# Designing a minibinder against a VapC9 PIN-like domain

The target is the VapC9 PIN-like domain-containing protein from Candidatus Woesearchaeota archaeon.

Target sequence: MKRIILDTNTLLIPSQCRVDIFSELERVCLFPFEVFTISQAIKELGIILGSGKGKDHRAAALAIAMVKRSNIGIADSPPSLDADKALLAVGKEKDTIIATQDQELKRMLKKQGTPVITLRSKKYFILLNAPW

Starting binder: SDEPEEDLQELERIFDGSPYAPLVRSLIREFHRKAREIRRRGAPEEAVDEILDEFLSRFVEALMAQ

This is the structural model for those sequences.
């Protein structure tokens, strides 16, 4: 069972890009998987919801609604690490795939051998660095 | 910029088949009623956006209270 860990910006994709991320995950993940995020991403969404307005506020509201509706779990992560470092740490665990658009994070995940899911052309997911 | 009606359509889609679907439909109905009143009075579209922001905040708070 693979774990797909979504970062904050990936959770914002349905509102910002009108992409059904679950349909895209089903298309690219030809293996059983479960979907999670980290507590730092939920905190970041809460900050955007509380201080944002207009489309940023709506995007954060939709992301939180999606997490609750779809029962996206919270993966254990070191609580003292910032979001990027937490994703790197969780990404070292077996059967873990990180979904992110951040170019620097993707580079670091590649160096540690962690598979990555990322959005191309604001339209579709691709799976990178998978040994299988 | 993004259309508020598209965000409401997405919210309705997310909750289709959920126990929260009646609440979402009621929220959407109430938003449309208030938006029509605001527009009839000639108020700027920013007033419609503010109502939607407020409704979404209340909805998220209700979800998190579960």
């Amino acid at each position: 069972m693979k774990r797909i860990i979504l970062d904050t910006n990936t959770l914002l994709i349905p509102s910002q890009c009108r992409v059904d991320i679950f349909s895209e995950l089903e298309r690219v993940c030809l293996f059983p998987f479960e979907v999670f995020t980290i507590s730092q991403a939920i905190k970041e969404l809460g900050i955007i919801l509380g201080s944002g307005k207009g489309k940023d506020h709506r995007a954060a509201a939709l992301a939180i609604a999606m997490v609750k509706r779809s029962n996206i779990g919270i993966a254990d992560s070191p609580p003292s690490l910032d979001a990027d470092k937490a994703l790197l740490a969780v990404g070292k665990e077996k059967d873990t795939i990180i979904a992110t658009q951040d170019q620097e994070l993707k580079r670091m995940l590649k160096k540690q051998g962690t598979p990555v899911i990322t959005l191309r052309s604001k339209k579709y997911f691709i799976l990178l660095n998978a040994p299988w | 910029s993004d259309e508020p009606e598209e965000d409401l359509q997405e919210l309705e889609r997310i909750f289709d088949g959920s126990p929260y679907a009646p609440l979402v439909r009621s929220l959407i109905r109430e938003f449309h009623r208030k938006a029509r009143e605001i527009r009839r009075r000639g108020a700027p579209e920013e007033a419609v956006d503010e109502i939607l922001d407020e409704f979404l905040s209340r909805f998220v708070e209700a979800l998190m209270a579960q």

All structures and binding effects here come from computation, and none were measured.

## 1. L63N

Binder L63, in helix 3, rested against target A65. As a result of L63N, predicted affinity fell sharply. The variant had no reliable docked position, so its contacts could not be read. Alanine offers only a methyl group, and a polar amide there probably gave up hydrophobic contact without finding a hydrogen-bond partner.

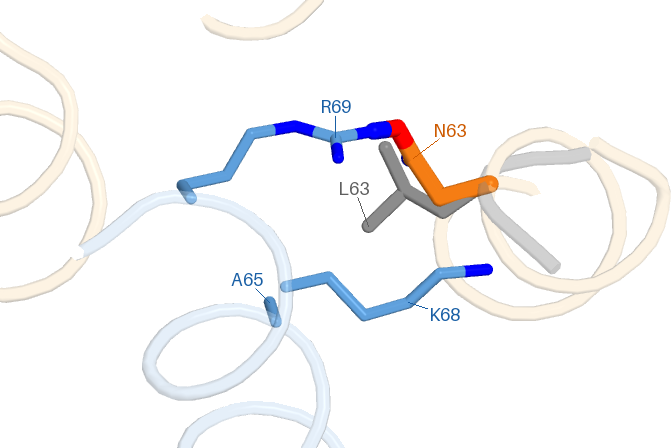
L63N near target A65, K68 and R69, with the old side chain in gray, the new one in orange and target residues in blue. In every panel, a dashed line is a polar contact in that particular model; the description keeps to bonds found in a majority of the models.

## 2. V60S

Binder V60, also in helix 3, sat against the target's L49, A61 and I64. With V60S, the binder was predicted to bind worse, and its placement became uncertain. All three neighbors are nonpolar, so serine likely left space unfilled and put a hydroxyl in greasy surroundings.

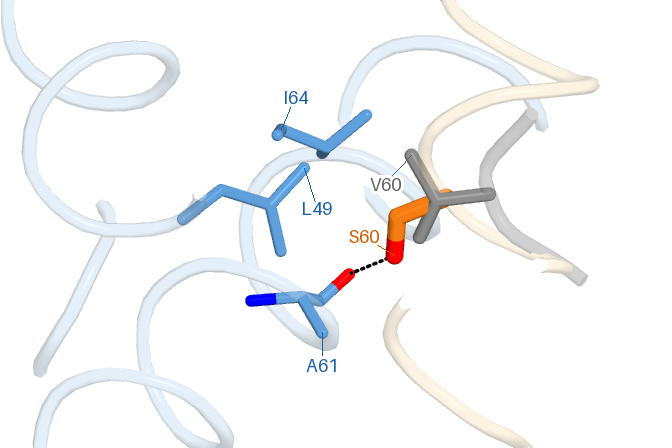
V60S with target L49, A61 and I64.

## 3. V60W

V60W put a large aromatic in place of the same valine, which touched target L49, A61 and I64. Modelled affinity dropped far below the parent's, again without a trustworthy pose. Tryptophan is hydrophobic but probably too big. Together with the serine result, this suggests a site that needs both nonpolar character and a compact shape.

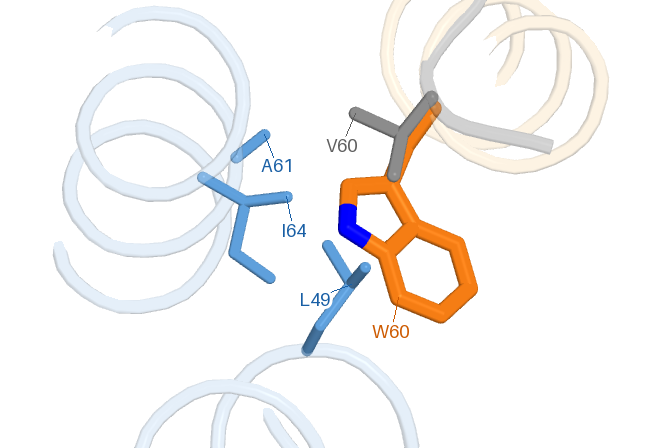
V60W with target L49, A61 and I64.

## 4. S18F

Binder S18 lay in the loop after helix 1, touching target R69. S18F lowered predicted affinity and left the binding mode unresolved. Aromatic rings can stack on arginine, but this one may have crowded R69 or disturbed the loop.

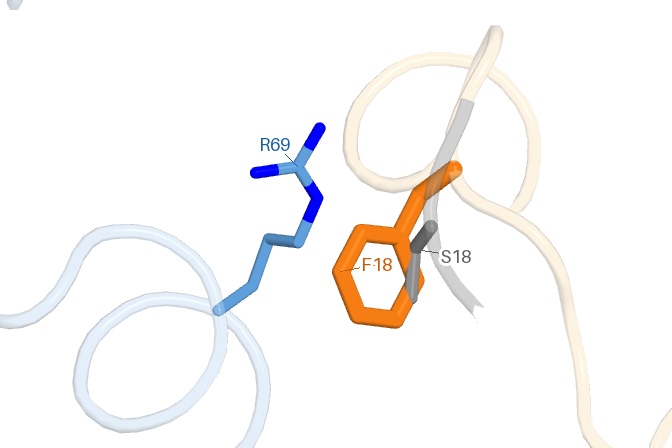
S18F beside target R69.

## 5. L11F

Binder L11, in helix 1, leaned on target L62. As for L11F, the binder ended up with weaker predicted binding and no dependable pose. The swap kept the position hydrophobic, so shape is the likelier problem: a rigid ring may not fit where a branched leucine did.

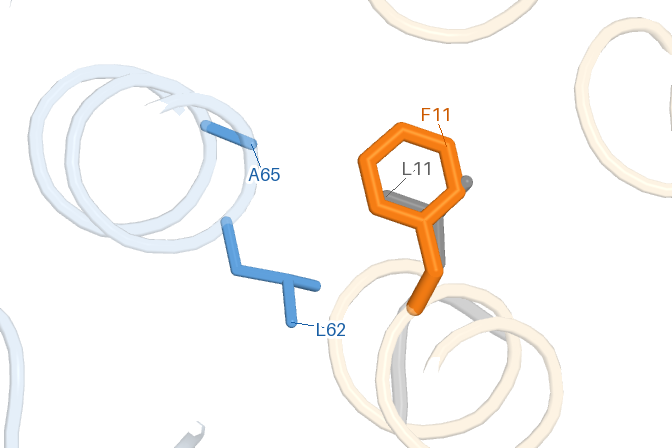
L11F with target L62 and A65.

## 6. E3D

Binder E3, in the N-terminal loop, made no lasting contact with the target. The E3D variant had much higher predicted affinity and became the new parent.

D3 itself only grazed target R58, but the backbone of binder S1 gained a hydrogen bond to target S15. The benefit was therefore probably indirect. Aspartate often stabilizes the start of a helix, and here it may have helped position the tail ahead of helix 1 while keeping the negative charge.

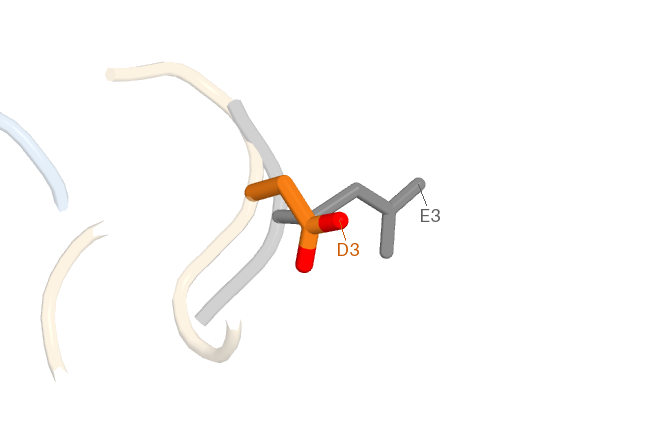
E3D, with no target residue near enough to be drawn.

## 7. D2Y

Binder D2, in that tail, formed a salt bridge with target K55. As a result of D2Y, computed affinity decreased steeply.

The tyrosine lay against K55 and hydrogen-bonded to target R58. Binder D3 and D7 picked up polar contacts with target R18, and binder D53 formed a salt bridge with R58. However, the K55 salt bridge was gone, as were S1's backbone hydrogen bonds to target S15 and R58. The new contacts apparently could not make up for the original anchoring of the tail.

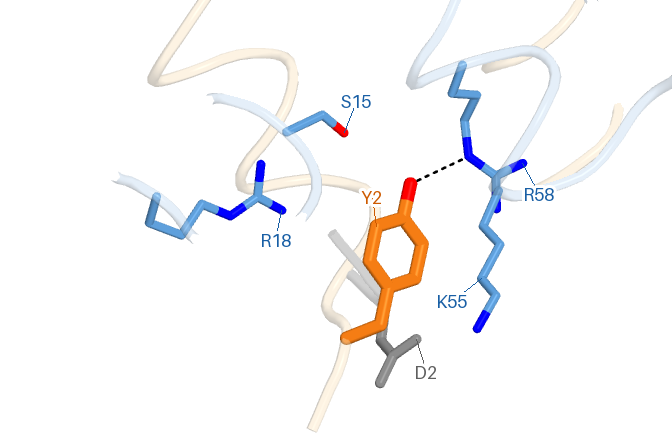
D2Y with target S15, R18, K55 and R58.

## 8. D7E

Binder D7, in helix 1, hydrogen-bonded to target S15 and lay against R58, forming a salt bridge with it. With D7E, the binder was expected to bind far worse, and it could not be placed reliably. The charge was unchanged, which points to reach: one extra methylene may have kept the carboxylate from serving both partners.

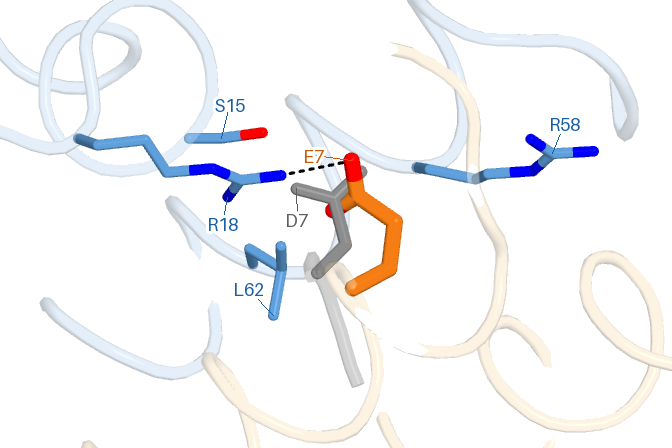
D7E with target S15, R18, R58 and L62.

## 9. R13M

In the parent, binder R13 in helix 1 only brushed target D20. R13M put predicted affinity well below the parent's. The methionine made no persistent target contact, but losing so light a touch does not explain so large a drop. The arginine may have mattered through longer-range electrostatics or interactions within the binder.

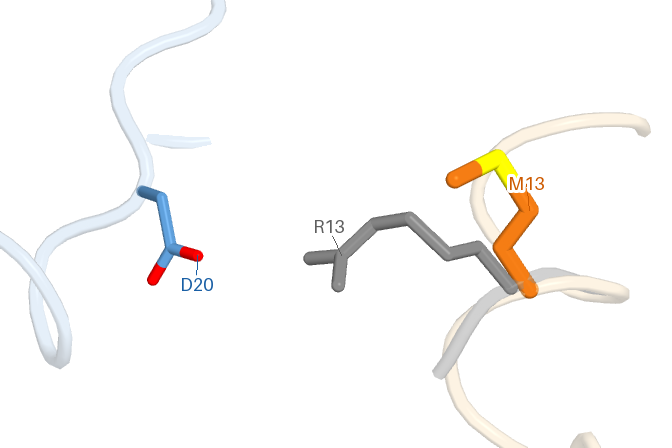
R13M near target D20.

## 10. D3L

Binder D3 had only marginal contact with target R58. As a result of D3L, predicted affinity fell a long way. Leucine grazed R58 just as aspartate had, but S1 lost a backbone hydrogen bond to target S15, the contact gained with E3D. Neither glutamate nor leucine supported that bond, consistent with a short, polar aspartate setting the tail's shape.

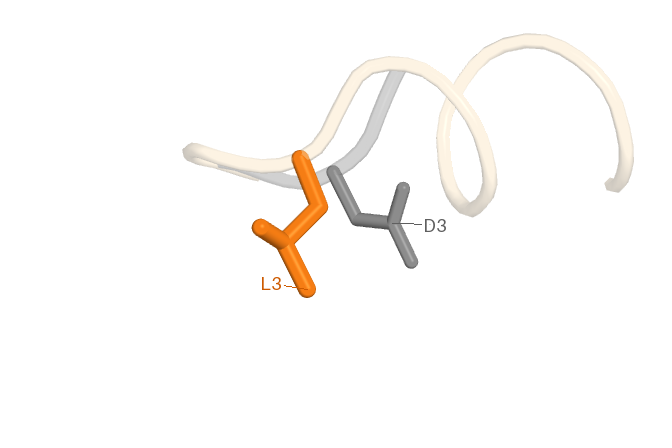
D3L, with no target residue close enough to appear.

## 11. D53N

Binder D53, in helix 3, touched target K53 and H57. It also hydrogen-bonded to the backbone of target G54 and, through its own backbone, to H57. As for D53N, the binder ended up binding better in the prediction, and the swap was carried forward.

The asparagine lay against H57 and hydrogen-bonded to it, while the K53 and G54 contacts disappeared. A neutral amide can both donate and accept hydrogen bonds and costs less to bury than a carboxylate, which may explain the gain despite the narrower set of contacts.

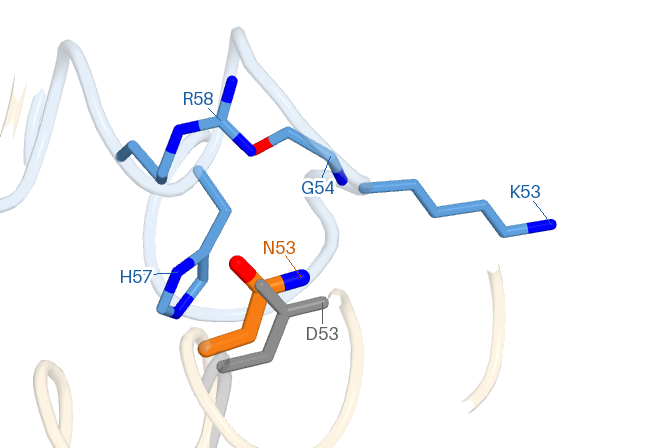
D53N with target K53, G54, H57 and R58.

## 12. E6A

Binder E6, in helix 1, lay along target R18. The E6A variant had far lower modelled affinity than the parent.

Alanine hardly reached R18, and the tail rearranged. Binder D2 gained contacts with target K55 and R58, and D3's backbone bonded to R18, while S1 lost its hydrogen bonds to target S15 and R58. The long acidic side chain probably both complemented R18 and helped keep the tail in place.

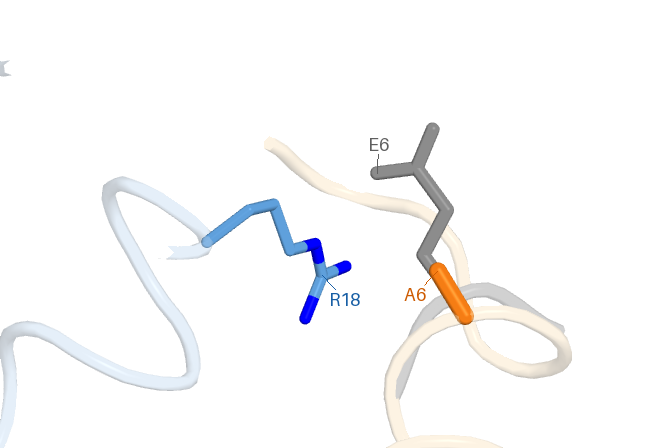
E6A beside target R18.

## 13. E10L

Binder E10, in helix 1, sat against target P14 and L62. E10L raised predicted affinity, and this variant became the parent.

The leucine kept both contacts and added target S15. Proline and leucine make a nonpolar surface, which likely suited a hydrophobic side chain better than a charged one. Binder R13 lost its contact and salt bridge with target D20, so that pairing was apparently dispensable here.

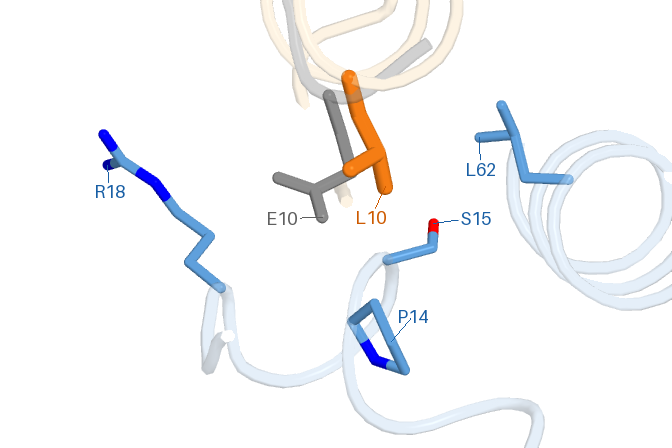
E10L with target P14, S15, R18 and L62.

## 14. D2Y

D2Y was now made in a parent carrying E3D + D53N + E10L, where binder D2 still paired with target K55. Once more, the binder was predicted to bind much worse.

The tyrosine rested on K55 without the charge pairing. Binder D7 gained a salt bridge to target R18, and binder D49 and N53 made polar contacts with target R58, but S1 again lost its bonds to S15 and R58. The same pattern in two backgrounds strengthens the inference that D2 helps anchor the tail.

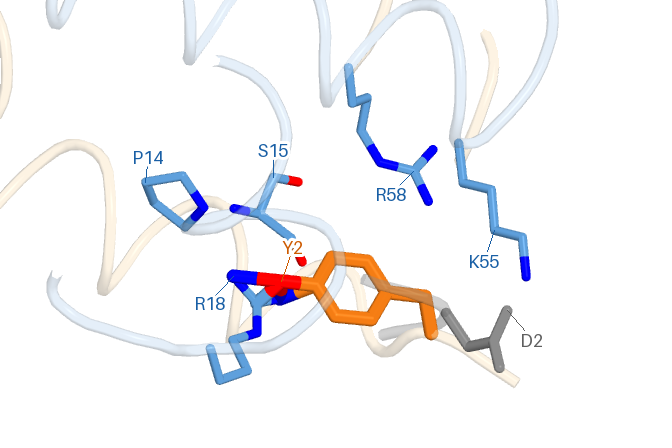
D2Y with target P14, S15, R18, K55 and R58.

## 15. D16L

Binder D16, in the loop after helix 1, hydrogen-bonded to target R69 through its backbone. With D16L, predicted affinity roughly matched the parent's, and the swap was not kept. Leucine made the same backbone bond, which probably explains why the side chain mattered so little.

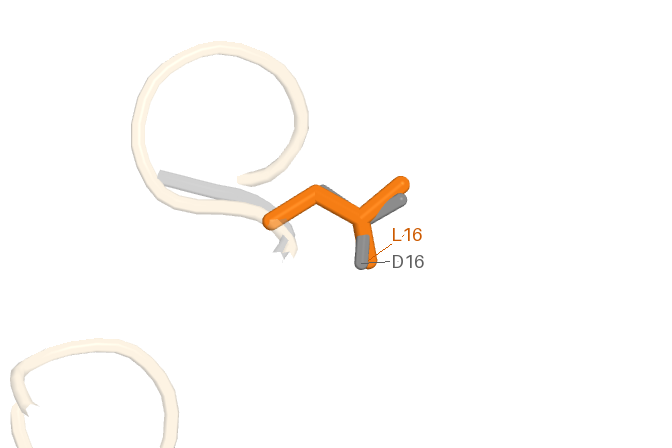
D16L, with no target residue within drawing range.

## 16. L10A

Binder L10 covered target P14, S15 and L62. As a result of L10A, computed affinity decreased. Alanine kept only a faint contact with L62. With leucine ahead of both glutamate and alanine, removing the charge seems to be only part of the story, and the side chain probably also has to fill the space.

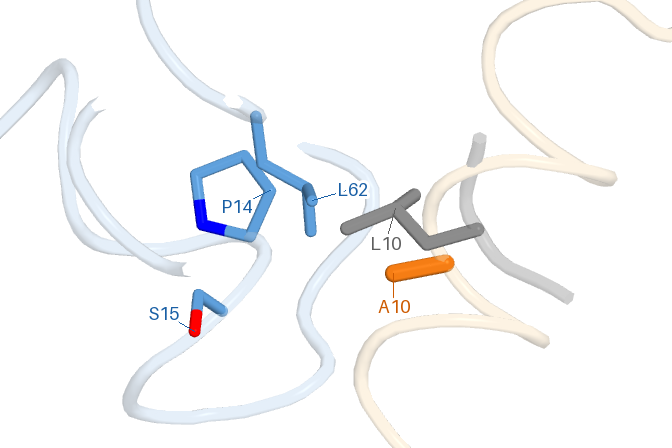
L10A with target P14, S15 and L62.

## 17. L56F

Binder L56, in helix 3, lay against target R58 and A61. As for L56F, the binder ended up with weaker predicted binding.

The ring kept both contacts and reached target L62 as well. Meanwhile, the tail shifted as it had with E6A: binder D2 and D3 gained contacts, and S1 lost its bonds to target S15 and R58. Extra bulk beside R58 may have disturbed the network around that arginine.

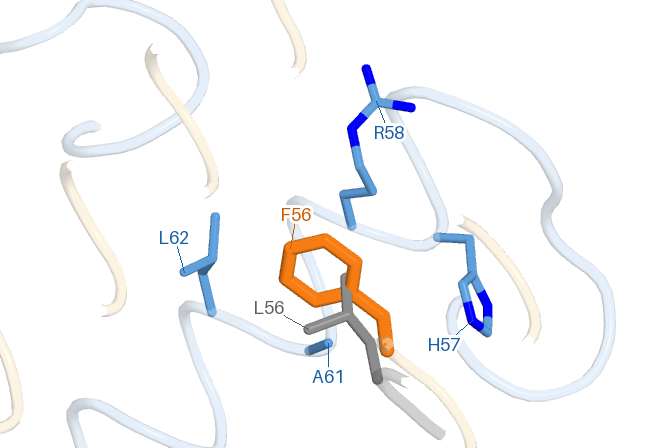
L56F with target H57, R58, A61 and L62.

## 18. P4Y

Binder P4, at the start of helix 1, touched target R58. The P4Y variant had lower predicted affinity than the parent.

Tyrosine still touched R58, and binder D3 and D7 gained polar contacts with target R18, but S1's bonds to S15 and R58 were lost. Proline's rigid backbone probably helped aim the tail at the target.

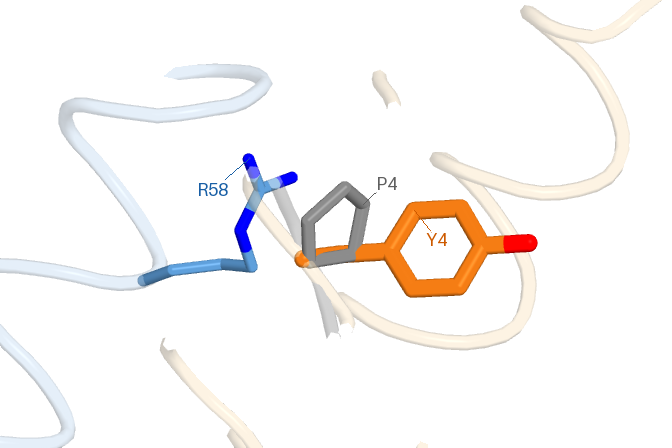
P4Y beside target R58.

## The best design

The best design carried E3D + D53N + E10L. It was predicted to bind far better than the starting binder, with a confidently modelled interface.

Final sequence: SDDPEEDLQLLERIFDGSPYAPLVRSLIREFHRKAREIRRRGAPEEAVDEILNEFLSRFVEALMAQ

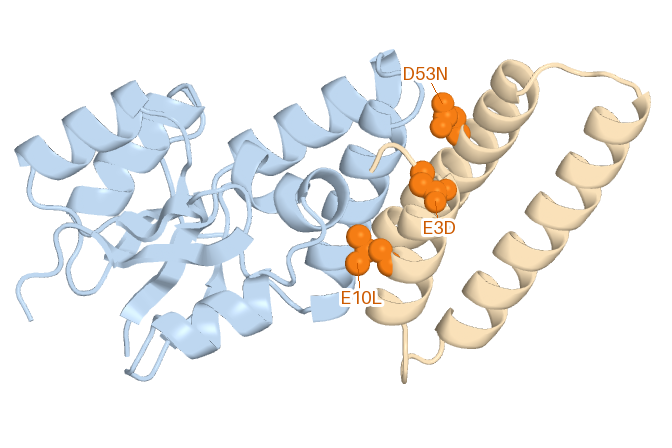
The final complex, with the target in pale blue, the binder in pale orange and the side chains that differ from the start as orange spheres.

## What this target wants from a binder

The predictions favor closely fitting aliphatic side chains over the target's nonpolar surface. That means binder L10 on target P14 and L62, L11 on L62, L56 on R58 and A61, V60 against L49, A61 and I64, and L63 on A65. Binder I14 and F15 extended the interface toward target M66 and R69, though neither was varied.

Near the target's basic residues, the predictions favor acids: binder D2 for target K55, E6 for R18, and specifically the short D7 for R58 and S15. D3 and P4 appear to position the tail so that S1's backbone can bond to target S15 and R58. Beside target H57, neutral N53 was preferred to aspartate. Binder position 16 tolerated leucine, while R13 was better kept than swapped for methionine, for reasons that remain unclear.

The predictions argue against aromatics at binder positions 2, 4, 11, 18, 56 and 60, small polar residues at 60 and 63, and trimming 6 or 10 to alanine. They also argue against dislodging the tail: every variant that lost S1's hydrogen bonds had weaker predicted binding, even when it gained contacts elsewhere.